Interviewer: A leucine on one loop of the target, 6-carboxy-5,6,7,8-tetrahydropterin synthase, meets two different helices of the starting minibinder.

The target's sequence is: MRFRSTKTYGHDIGLSCCFRQWRSTSHCKFLHGYALAVHLEFEADDLDARSWVMDFGSLKPVRRWLEQTFDHKTLVAADDPLLSQMQAMDELGLIQLVVLPRVSCEAFADHIFAWVSGWLADQSLSPRIQLAEVHVREHGANAAKALA

The binder starts as: MSDDDEDLEFVLRVVEGLSSPENQKRLAAAFKKATKGNDRRRFRLQTFIVSLFLFAATGADEETAREFLSHYSRSELREGMRFLRENFRRILGQ

Computed backbone of the complex, before any changes:
Amino acid sequence: MRFRSTKTYGHDIGLSCCFRQWRSTSHCKFLHGYALAVHLEFEADDLDARSWVMDFGSLKPVRRWLEQTFDHKTLVAADDPLLSQMQAMDELGLIQLVVLPRVSCEAFADHIFAWVSGWLADQSLSPRIQLAEVHVREHGANAAKALA
Amino acid sequence: MSDDDEDLEFVLRVVEGLSSPENQKRLAAAFKKATKGNDRRRFRLQTFIVSLFLFAATGADEETAREFLSHYSRSELREGMRFLRENFRRILGQ
């Protein structure tokens, strides 16, 4: 018997960011504003004494990390040829820059999966509680998942 | 001249001026002043302004400028253009 509990950081939280895919030949080569929605699925084979997979109240550090990484941030790939211009804009206070190895809906899902899984281990919540899925939606039409 | 053509010509002038580090500093100062105490407005304008910098860095021609202007919603564009027009002389050191 397996149970899943879900946590959604939707439009009401408002992880507003911007990024571009510099390798694109389309409109994606320009910076676009996004409101990311993040959906996490946690899994356990049993329920605890309170009949929970996990205490949702314990997820405040996860929300804080999501906000520190994405909210009101300009995300740039480490290999973007305009990285130095973006760094200059950050120094001027025009943006709050976050440099990531890759920028895409899939890359964000992968990045979130890795961080949350590490956090579960740091809290001694894994292996009983494991992250089964991260779902990132960048707009109403487009989303990506990272799966265990 | 249509309002879209006036916006295009104006954006091209601003982008040309942004090759100057002094004008970049003036833009940053104007932006911080205009958005003080309003985080939501700051993020909306920030996206527009950063795109101008990146557009200027990749070359400023009319076709690319049209693409840039077509990317934003009407309300985003109106807000961004209002900011630029209100701060134009300050940004360009005039």

How does it sit?

Designer: All structures and binding effects here are computed, and none is measured. That leucine is the target's Leu94, contacted from binder helices 2 and 3. Helix 3 also runs across the target's Leu31 and Met89, while helix 4 reaches its Lys29 and Phe30. Changes are always in the binder, and the residues they touch are the target's.

Interviewer: Phe43 rests on Ser16, Cys17 and His72, and Ala57 on Gln85, both from helix 3. What does F43L/A57E do?

Designer: Predicted binding is essentially unchanged, so the starting design remains the current lead. Leu43 keeps only Ser16, and Glu57 still meets Gln85. Both positions seem to have some latitude.

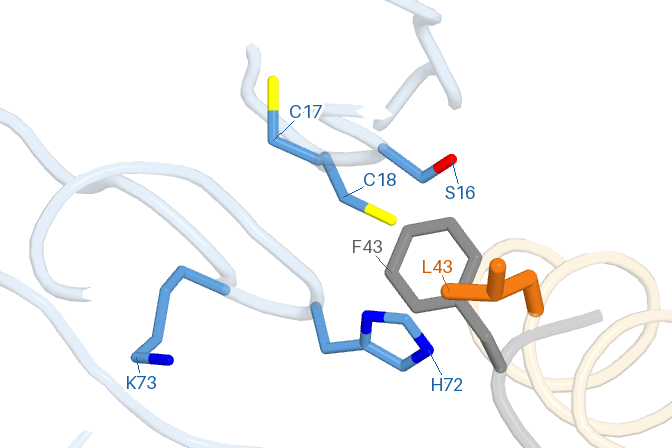
F43L near the target's Ser16, Cys17 and His72, with the old side chain gray, the new one orange and target residues blue. Throughout, dashed lines are the polar contacts of just the one model drawn; a bond that most other predictions lack is treated as absent in the text.

Interviewer: Ala28 in helix 2 lies against Leu94, and Ser51 in helix 3 grazes Leu31. What about A28M/S51L?

Designer: Computed binding goes down sharply. The variant has no reliable placement on the target. Either larger side chain might crowd the interface, but there are no trustworthy contacts to show it.

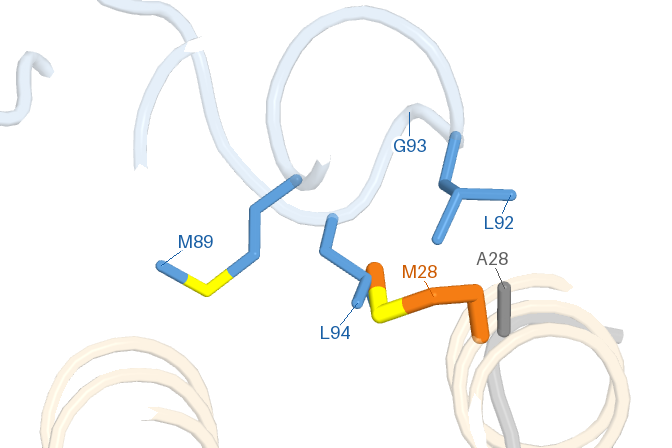
A28M near the target's Leu92 and Leu94, with the variant superimposed on the earlier design's pose.

Interviewer: And A28V/S51D at those same positions?

Designer: Predicted binding is improved, and this becomes the current lead. Val28 reaches Leu92 as well as Leu94. Asp51 sits against Phe30 and Leu31 and hydrogen-bonds to the Leu31 backbone. The binder's Ile49 and Val50 also gain Leu94. Extra nonpolar contact and a polar anchor could each contribute.

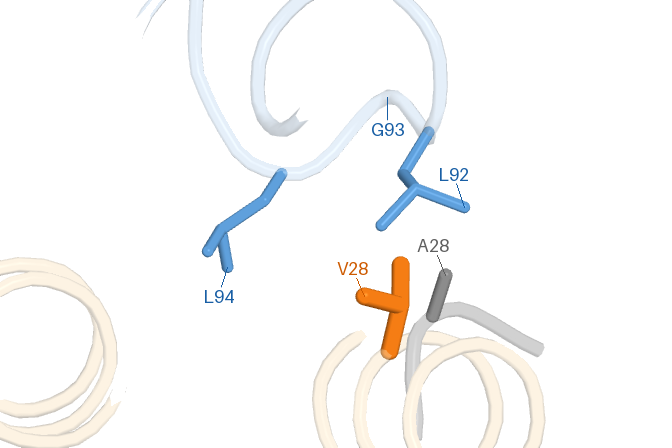
A28V beside the target's Leu92, Gly93 and Leu94.

Interviewer: V28A/L54E removes that valine and replaces Leu54, which contacts Leu82, Met86 and Met89 from helix 3. How does it fare?

Designer: It is far inferior by the score, with no dependable pose. Burying a carboxylate among nonpolar side chains is costly, so I suspect Glu54, although losing Val28 may matter too.

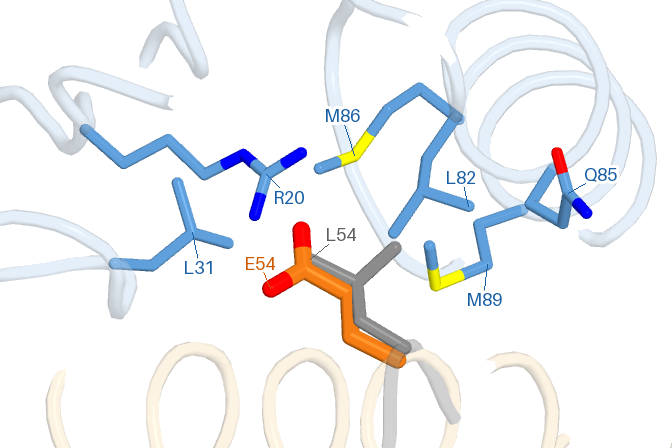
L54E among the target's Leu82, Met86 and Met89.

Interviewer: Asp39, early in helix 3, only brushes His72. What follows from D39T?

Designer: Predicted binding stays about level, and the change isn't kept. Thr39 makes fuller contact with His72, while the binder's Gln46 loses its hydrogen bond to the Leu94 backbone. Those effects may cancel, or both may be minor.

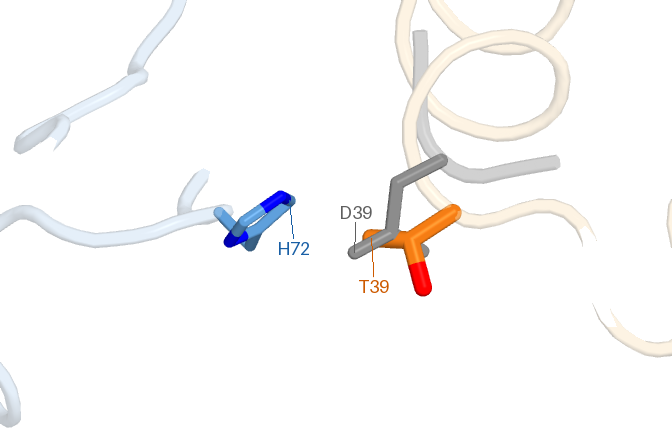
D39T next to the target's His72.

Interviewer: V28I/L54F enlarges the valine on Leu92 and Leu94 and the leucine on Leu82, Met86 and Met89. What happens?

Designer: Computed binding goes down. Ile28 keeps the same partners, and Phe54 adds Arg20 and Leu31. The binder's Lys32 gains a hydrogen bond to the Leu92 backbone as Gln46 loses its own. The added bulk may shift the helices, so more contact need not mean a closer fit.

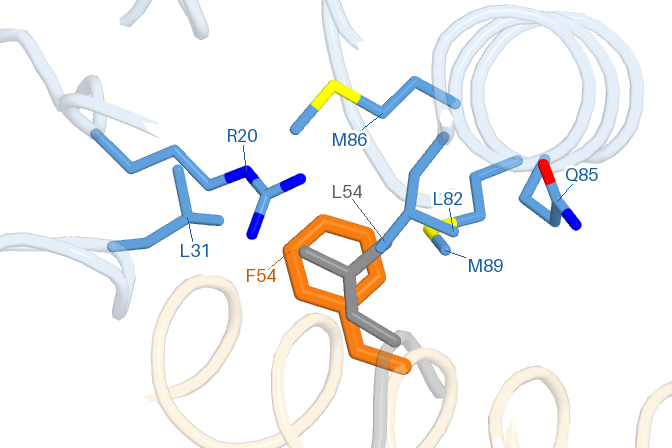
L54F with the target's Arg20, Leu31, Leu82, Met86 and Met89.

Interviewer: Suppose the same Leu54 change accompanies one at the binder's Phe31, which leans on Leu94 from helix 2: F31L/L54F?

Designer: Predicted binding is reduced. The binder's new Leu31 hardly reaches Leu94, while Phe54 adds the target's Leu31. Its Arg42 gains backbone hydrogen bonds to Gly93 and Leu94, but the Gln46 bond and some Phe30 contacts go. Both Phe54 variants decline, casting suspicion on that ring without isolating it.

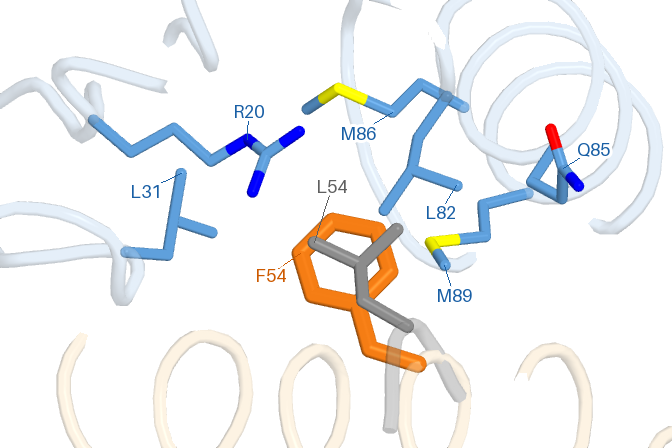
L54F facing the target's Leu31, Leu82, Met86 and Met89.

Interviewer: V28I/F53Y alters the valine on Leu92 and Leu94 along with Phe53, which covers Met89 from helix 3. The result?

Designer: The variant is inferior by the score. Both new residues keep their partners, but the binder's Gln46 trades its Leu94 hydrogen bond for one to Thr74, and Lys32 again bonds to the Leu92 backbone. Both Ile28 variants show that Lys32 bond and lose the Gln46–Leu94 one, hinting that isoleucine nudges the binder along this loop.

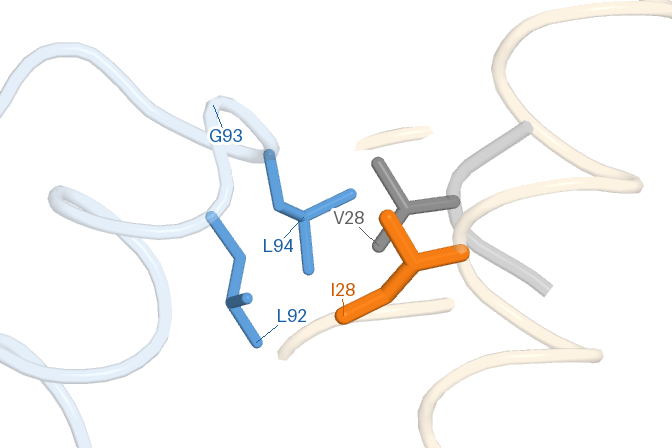
V28I against the target's Leu92, Gly93 and Leu94.

Interviewer: Val50, midway along helix 3, touches Leu31, Met89 and Leu94. What does V50I do?

Designer: It leaves predicted binding much the same. Ile50 exchanges Leu94 for Ile95, and a few contacts elsewhere disappear. There seems to be room for an extra carbon, but no reward for it.

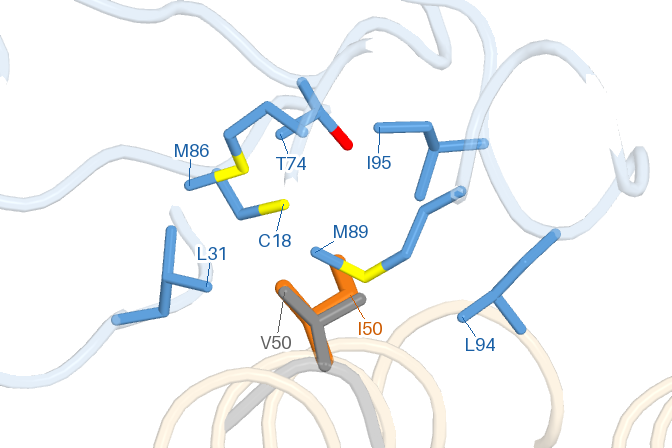
V50I amid the target's Leu31, Met89, Leu94 and Ile95.

Interviewer: Gln46 bonds to the Leu94 backbone and touches Ile95, and Phe53 lies on Met89. What about Q46E/F53S?

Designer: Predicted binding is greatly reduced. Glu46 only skims the loop, Ser53 scarcely reaches Met89, and the binder's Phe43 leaves Cys17 and Cys18. Glutamate lacks glutamine's hydrogen-bond donor, and serine cannot cover a methionine as a ring does. Either could contribute.

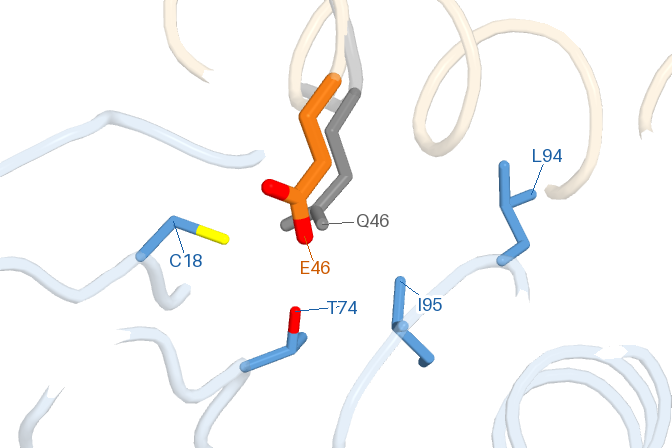
Q46E near the target's Thr74, Leu94 and Ile95.

Interviewer: In helix 4, His71 contacts Phe30 and His32 and hydrogen-bonds to the Leu31 backbone. How does H71T compare?

Designer: Computed binding hardly moves. Thr71 loses the bond and retains only glancing contacts, while the binder's Thr64 picks up Phe30. The histidine appears dispensable, though it stays in the current lead.

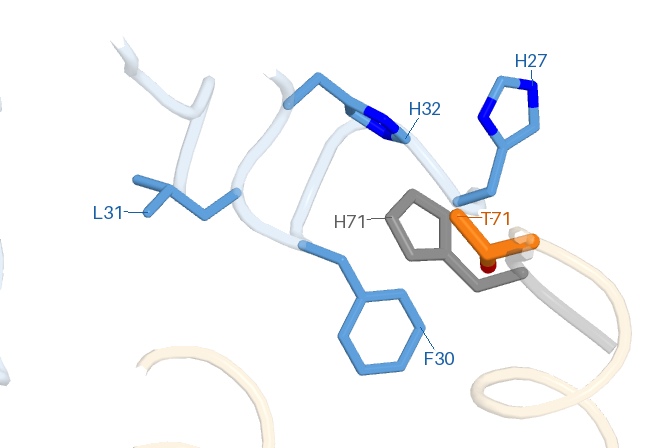
H71T beside the target's His27, Phe30 and His32.

Interviewer: And F53H/A57E, where the old residues meet Met89 and Gln85 respectively?

Designer: Computed binding goes down. Both contacts persist, but the binder's Val28 loses Leu94. Since Glu57 was tolerated alongside Leu43, I suspect His53, a more polar ring on a greasy surface.

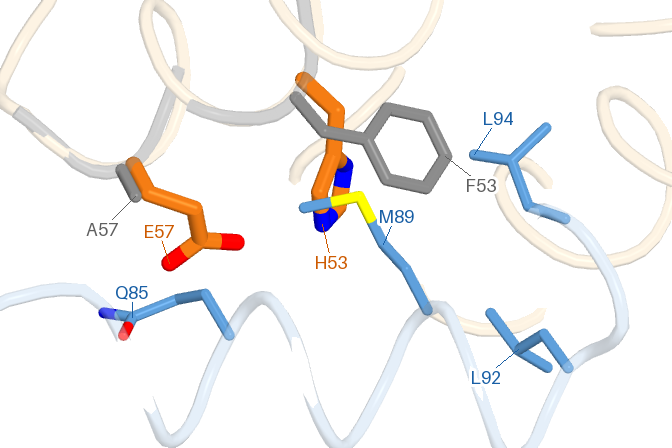
F53H/A57E near the target's Gln85 and Met89.

Interviewer: The binder's Phe31 touches Leu94, and its Thr47 in helix 3 touches the target's Leu31. What does F31W/T47I bring?

Designer: This variant is superior by the score and becomes the current lead. Trp31 stays on Leu94, and Ile47 spans Cys18 and Leu31. A broader ring and a methyl-bearing branch in place of a hydroxyl both plausibly bury more nonpolar surface, but I can't divide the credit.

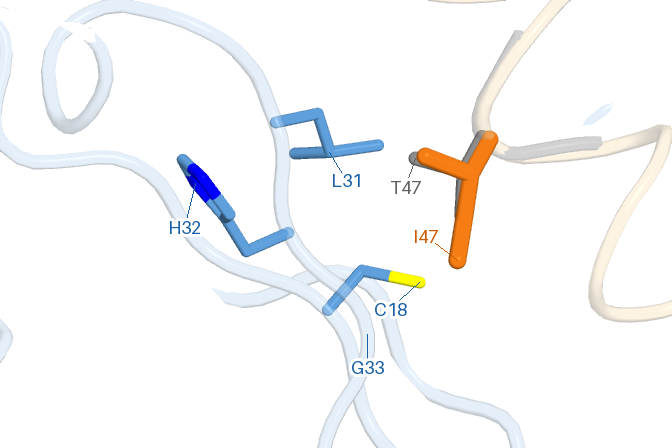
T47I by the target's Cys18 and Leu31.

Interviewer: Phe43 now lies on Ser16, Cys17, Cys18 and Gly33, near Ile47 on Cys18 and Leu31. What about F43Y/I47L?

Designer: Predicted binding is reduced. Tyr43 only grazes the target's strands, Leu47 loses Leu31, and the binder's Asp39 lets go of His72. The added hydroxyl or the altered branching may unseat this end of helix 3.

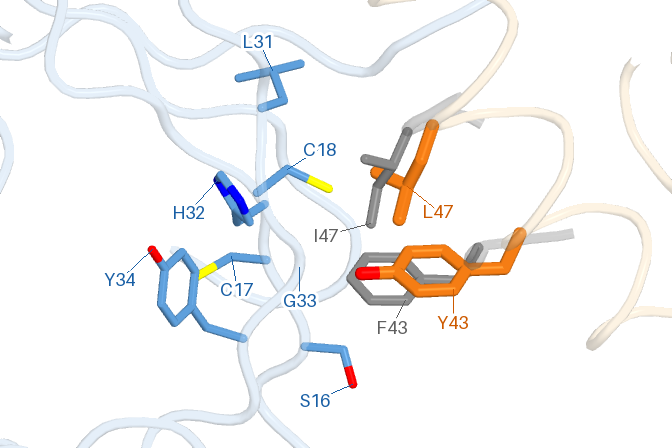
F43Y/I47L with the target's Cys17, Cys18, Leu31 and Gly33.

Interviewer: Asp51 contacts Phe30 and Leu31 and bonds to the Leu31 backbone. What happens with D51N?

Designer: Computed binding goes up, making this the current lead. Asn51 keeps the same partners and hydrogen bond, so contacts don't explain the gain. A neutral amide probably costs less to bury than a carboxylate.

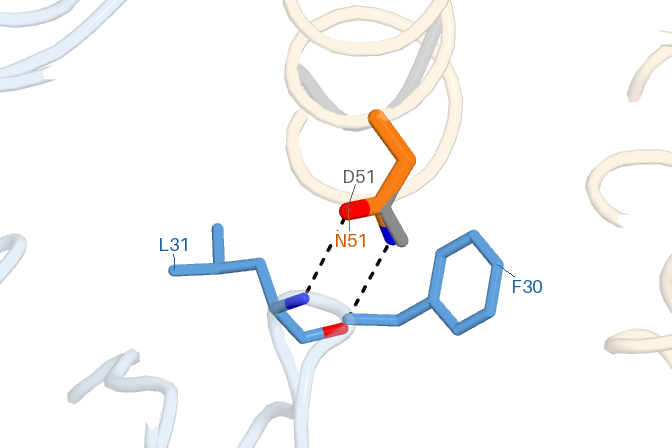
D51N against the target's Phe30 and Leu31.

Interviewer: I47V/F68R shortens the isoleucine on Cys18 and Leu31 and replaces Phe68, which brushes Phe30 from helix 4. Any effect?

Designer: Predicted binding is about unchanged, so neither is kept. Val47 touches His32 instead, and Arg68 settles against Phe30 as the binder's Asn51 loses that contact. Gains and losses may balance.

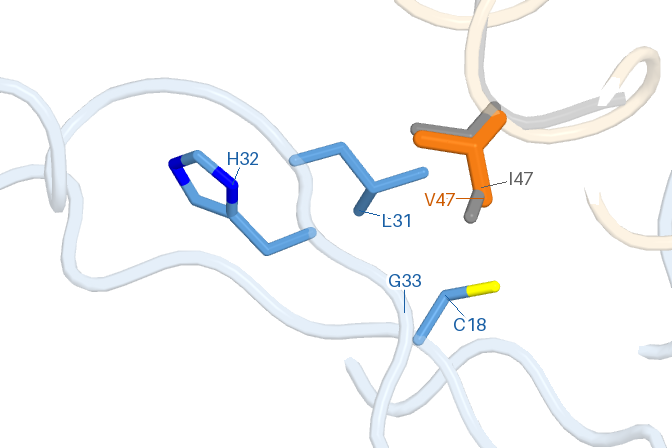
I47V near the target's Cys18, Leu31 and His32.

Interviewer: Val50 now contacts Leu31, Met86, Met89 and Leu94, with Phe43 still over Ser16 to Cys18 and Gly33. How does F43Q/V50F fare?

Designer: It is inferior by the score. Gln43 hydrogen-bonds to Ser16 but loses Cys17 and Gly33. Phe50 swaps Leu94 for Ile95, and the binder's Leu54 loses Met86. The ring may crowd its neighbor, though the polar residue at 43 could also be responsible.

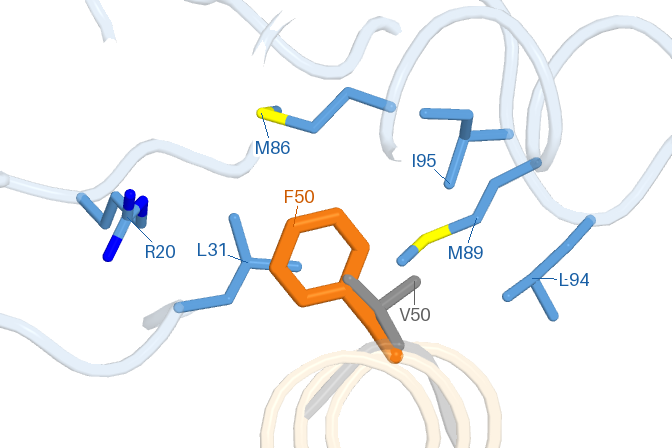
V50F among the target's Leu31, Met86, Met89 and Ile95.

Interviewer: Gln46 bonds to the Leu94 backbone, and Glu67 in helix 4 touches Phe30 and forms a salt bridge with Lys29. What does Q46M/E67K do?

Designer: Predicted binding holds roughly steady, and the current lead stands. Met46 replaces the hydrogen bond with contacts to Cys18, Leu94 and Ile95. Lys67 loses the salt bridge and barely meets Phe30. Nonpolar contact may compensate, or neither polar link is worth much.

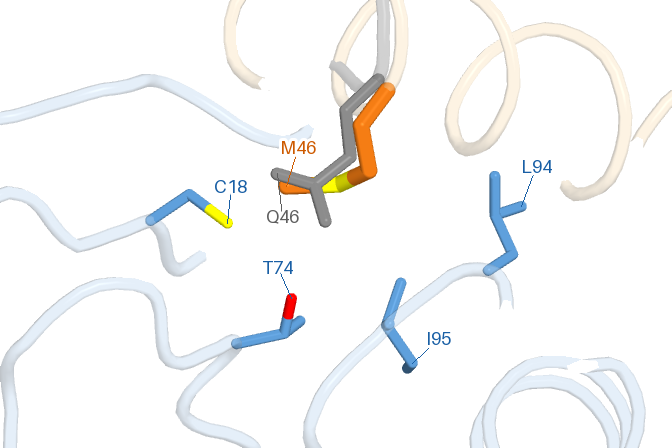
Q46M beside the target's Cys18, Leu94 and Ile95.

Interviewer: Which design comes out best overall?

Designer: The one carrying A28V/F31W/T47I/S51N. Its predicted binding is greatly improved over the start, and its interface is modelled with confidence.

Its sequence is: MSDDDEDLEFVLRVVEGLSSPENQKRLVAAWKKATKGNDRRRFRLQIFIVNLFLFAATGADEETAREFLSHYSRSELREGMRFLRENFRRILGQ

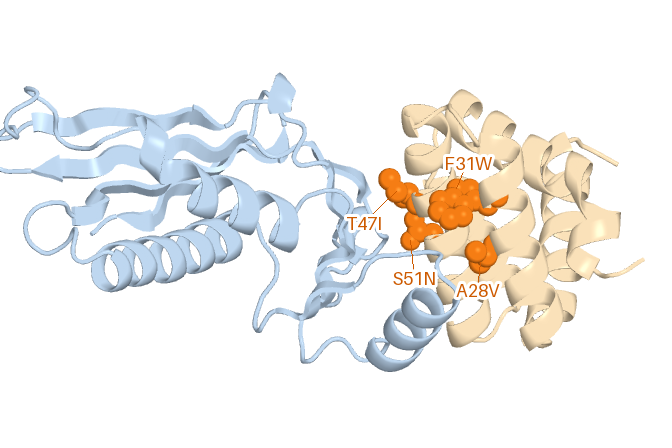
The final complex, with the target pale blue, the binder pale orange and side chains that differ from the start as orange spheres.

Interviewer: So what does this target want from a binder?

Designer: The predictions favor closely fitted nonpolar side chains with one neutral polar anchor. On the binder, that means Val28 and Trp31 around the target's Leu94, and Phe43 and Ile47 toward its Cys18. It means valine or isoleucine at 50, with Phe53 and Leu54, over the target's Met89 patch. The anchor is Asn51, bonded to the target's Leu31 backbone and the only isolated improvement. Binder positions 39, 57, 67, 68 and 71 look more forgiving.

The warnings come from paired changes, so they are less certain. The predictions discourage side chains larger than valine at 28, rings at 50 or 54, more polar replacements for Phe53, and above all a charge at 54.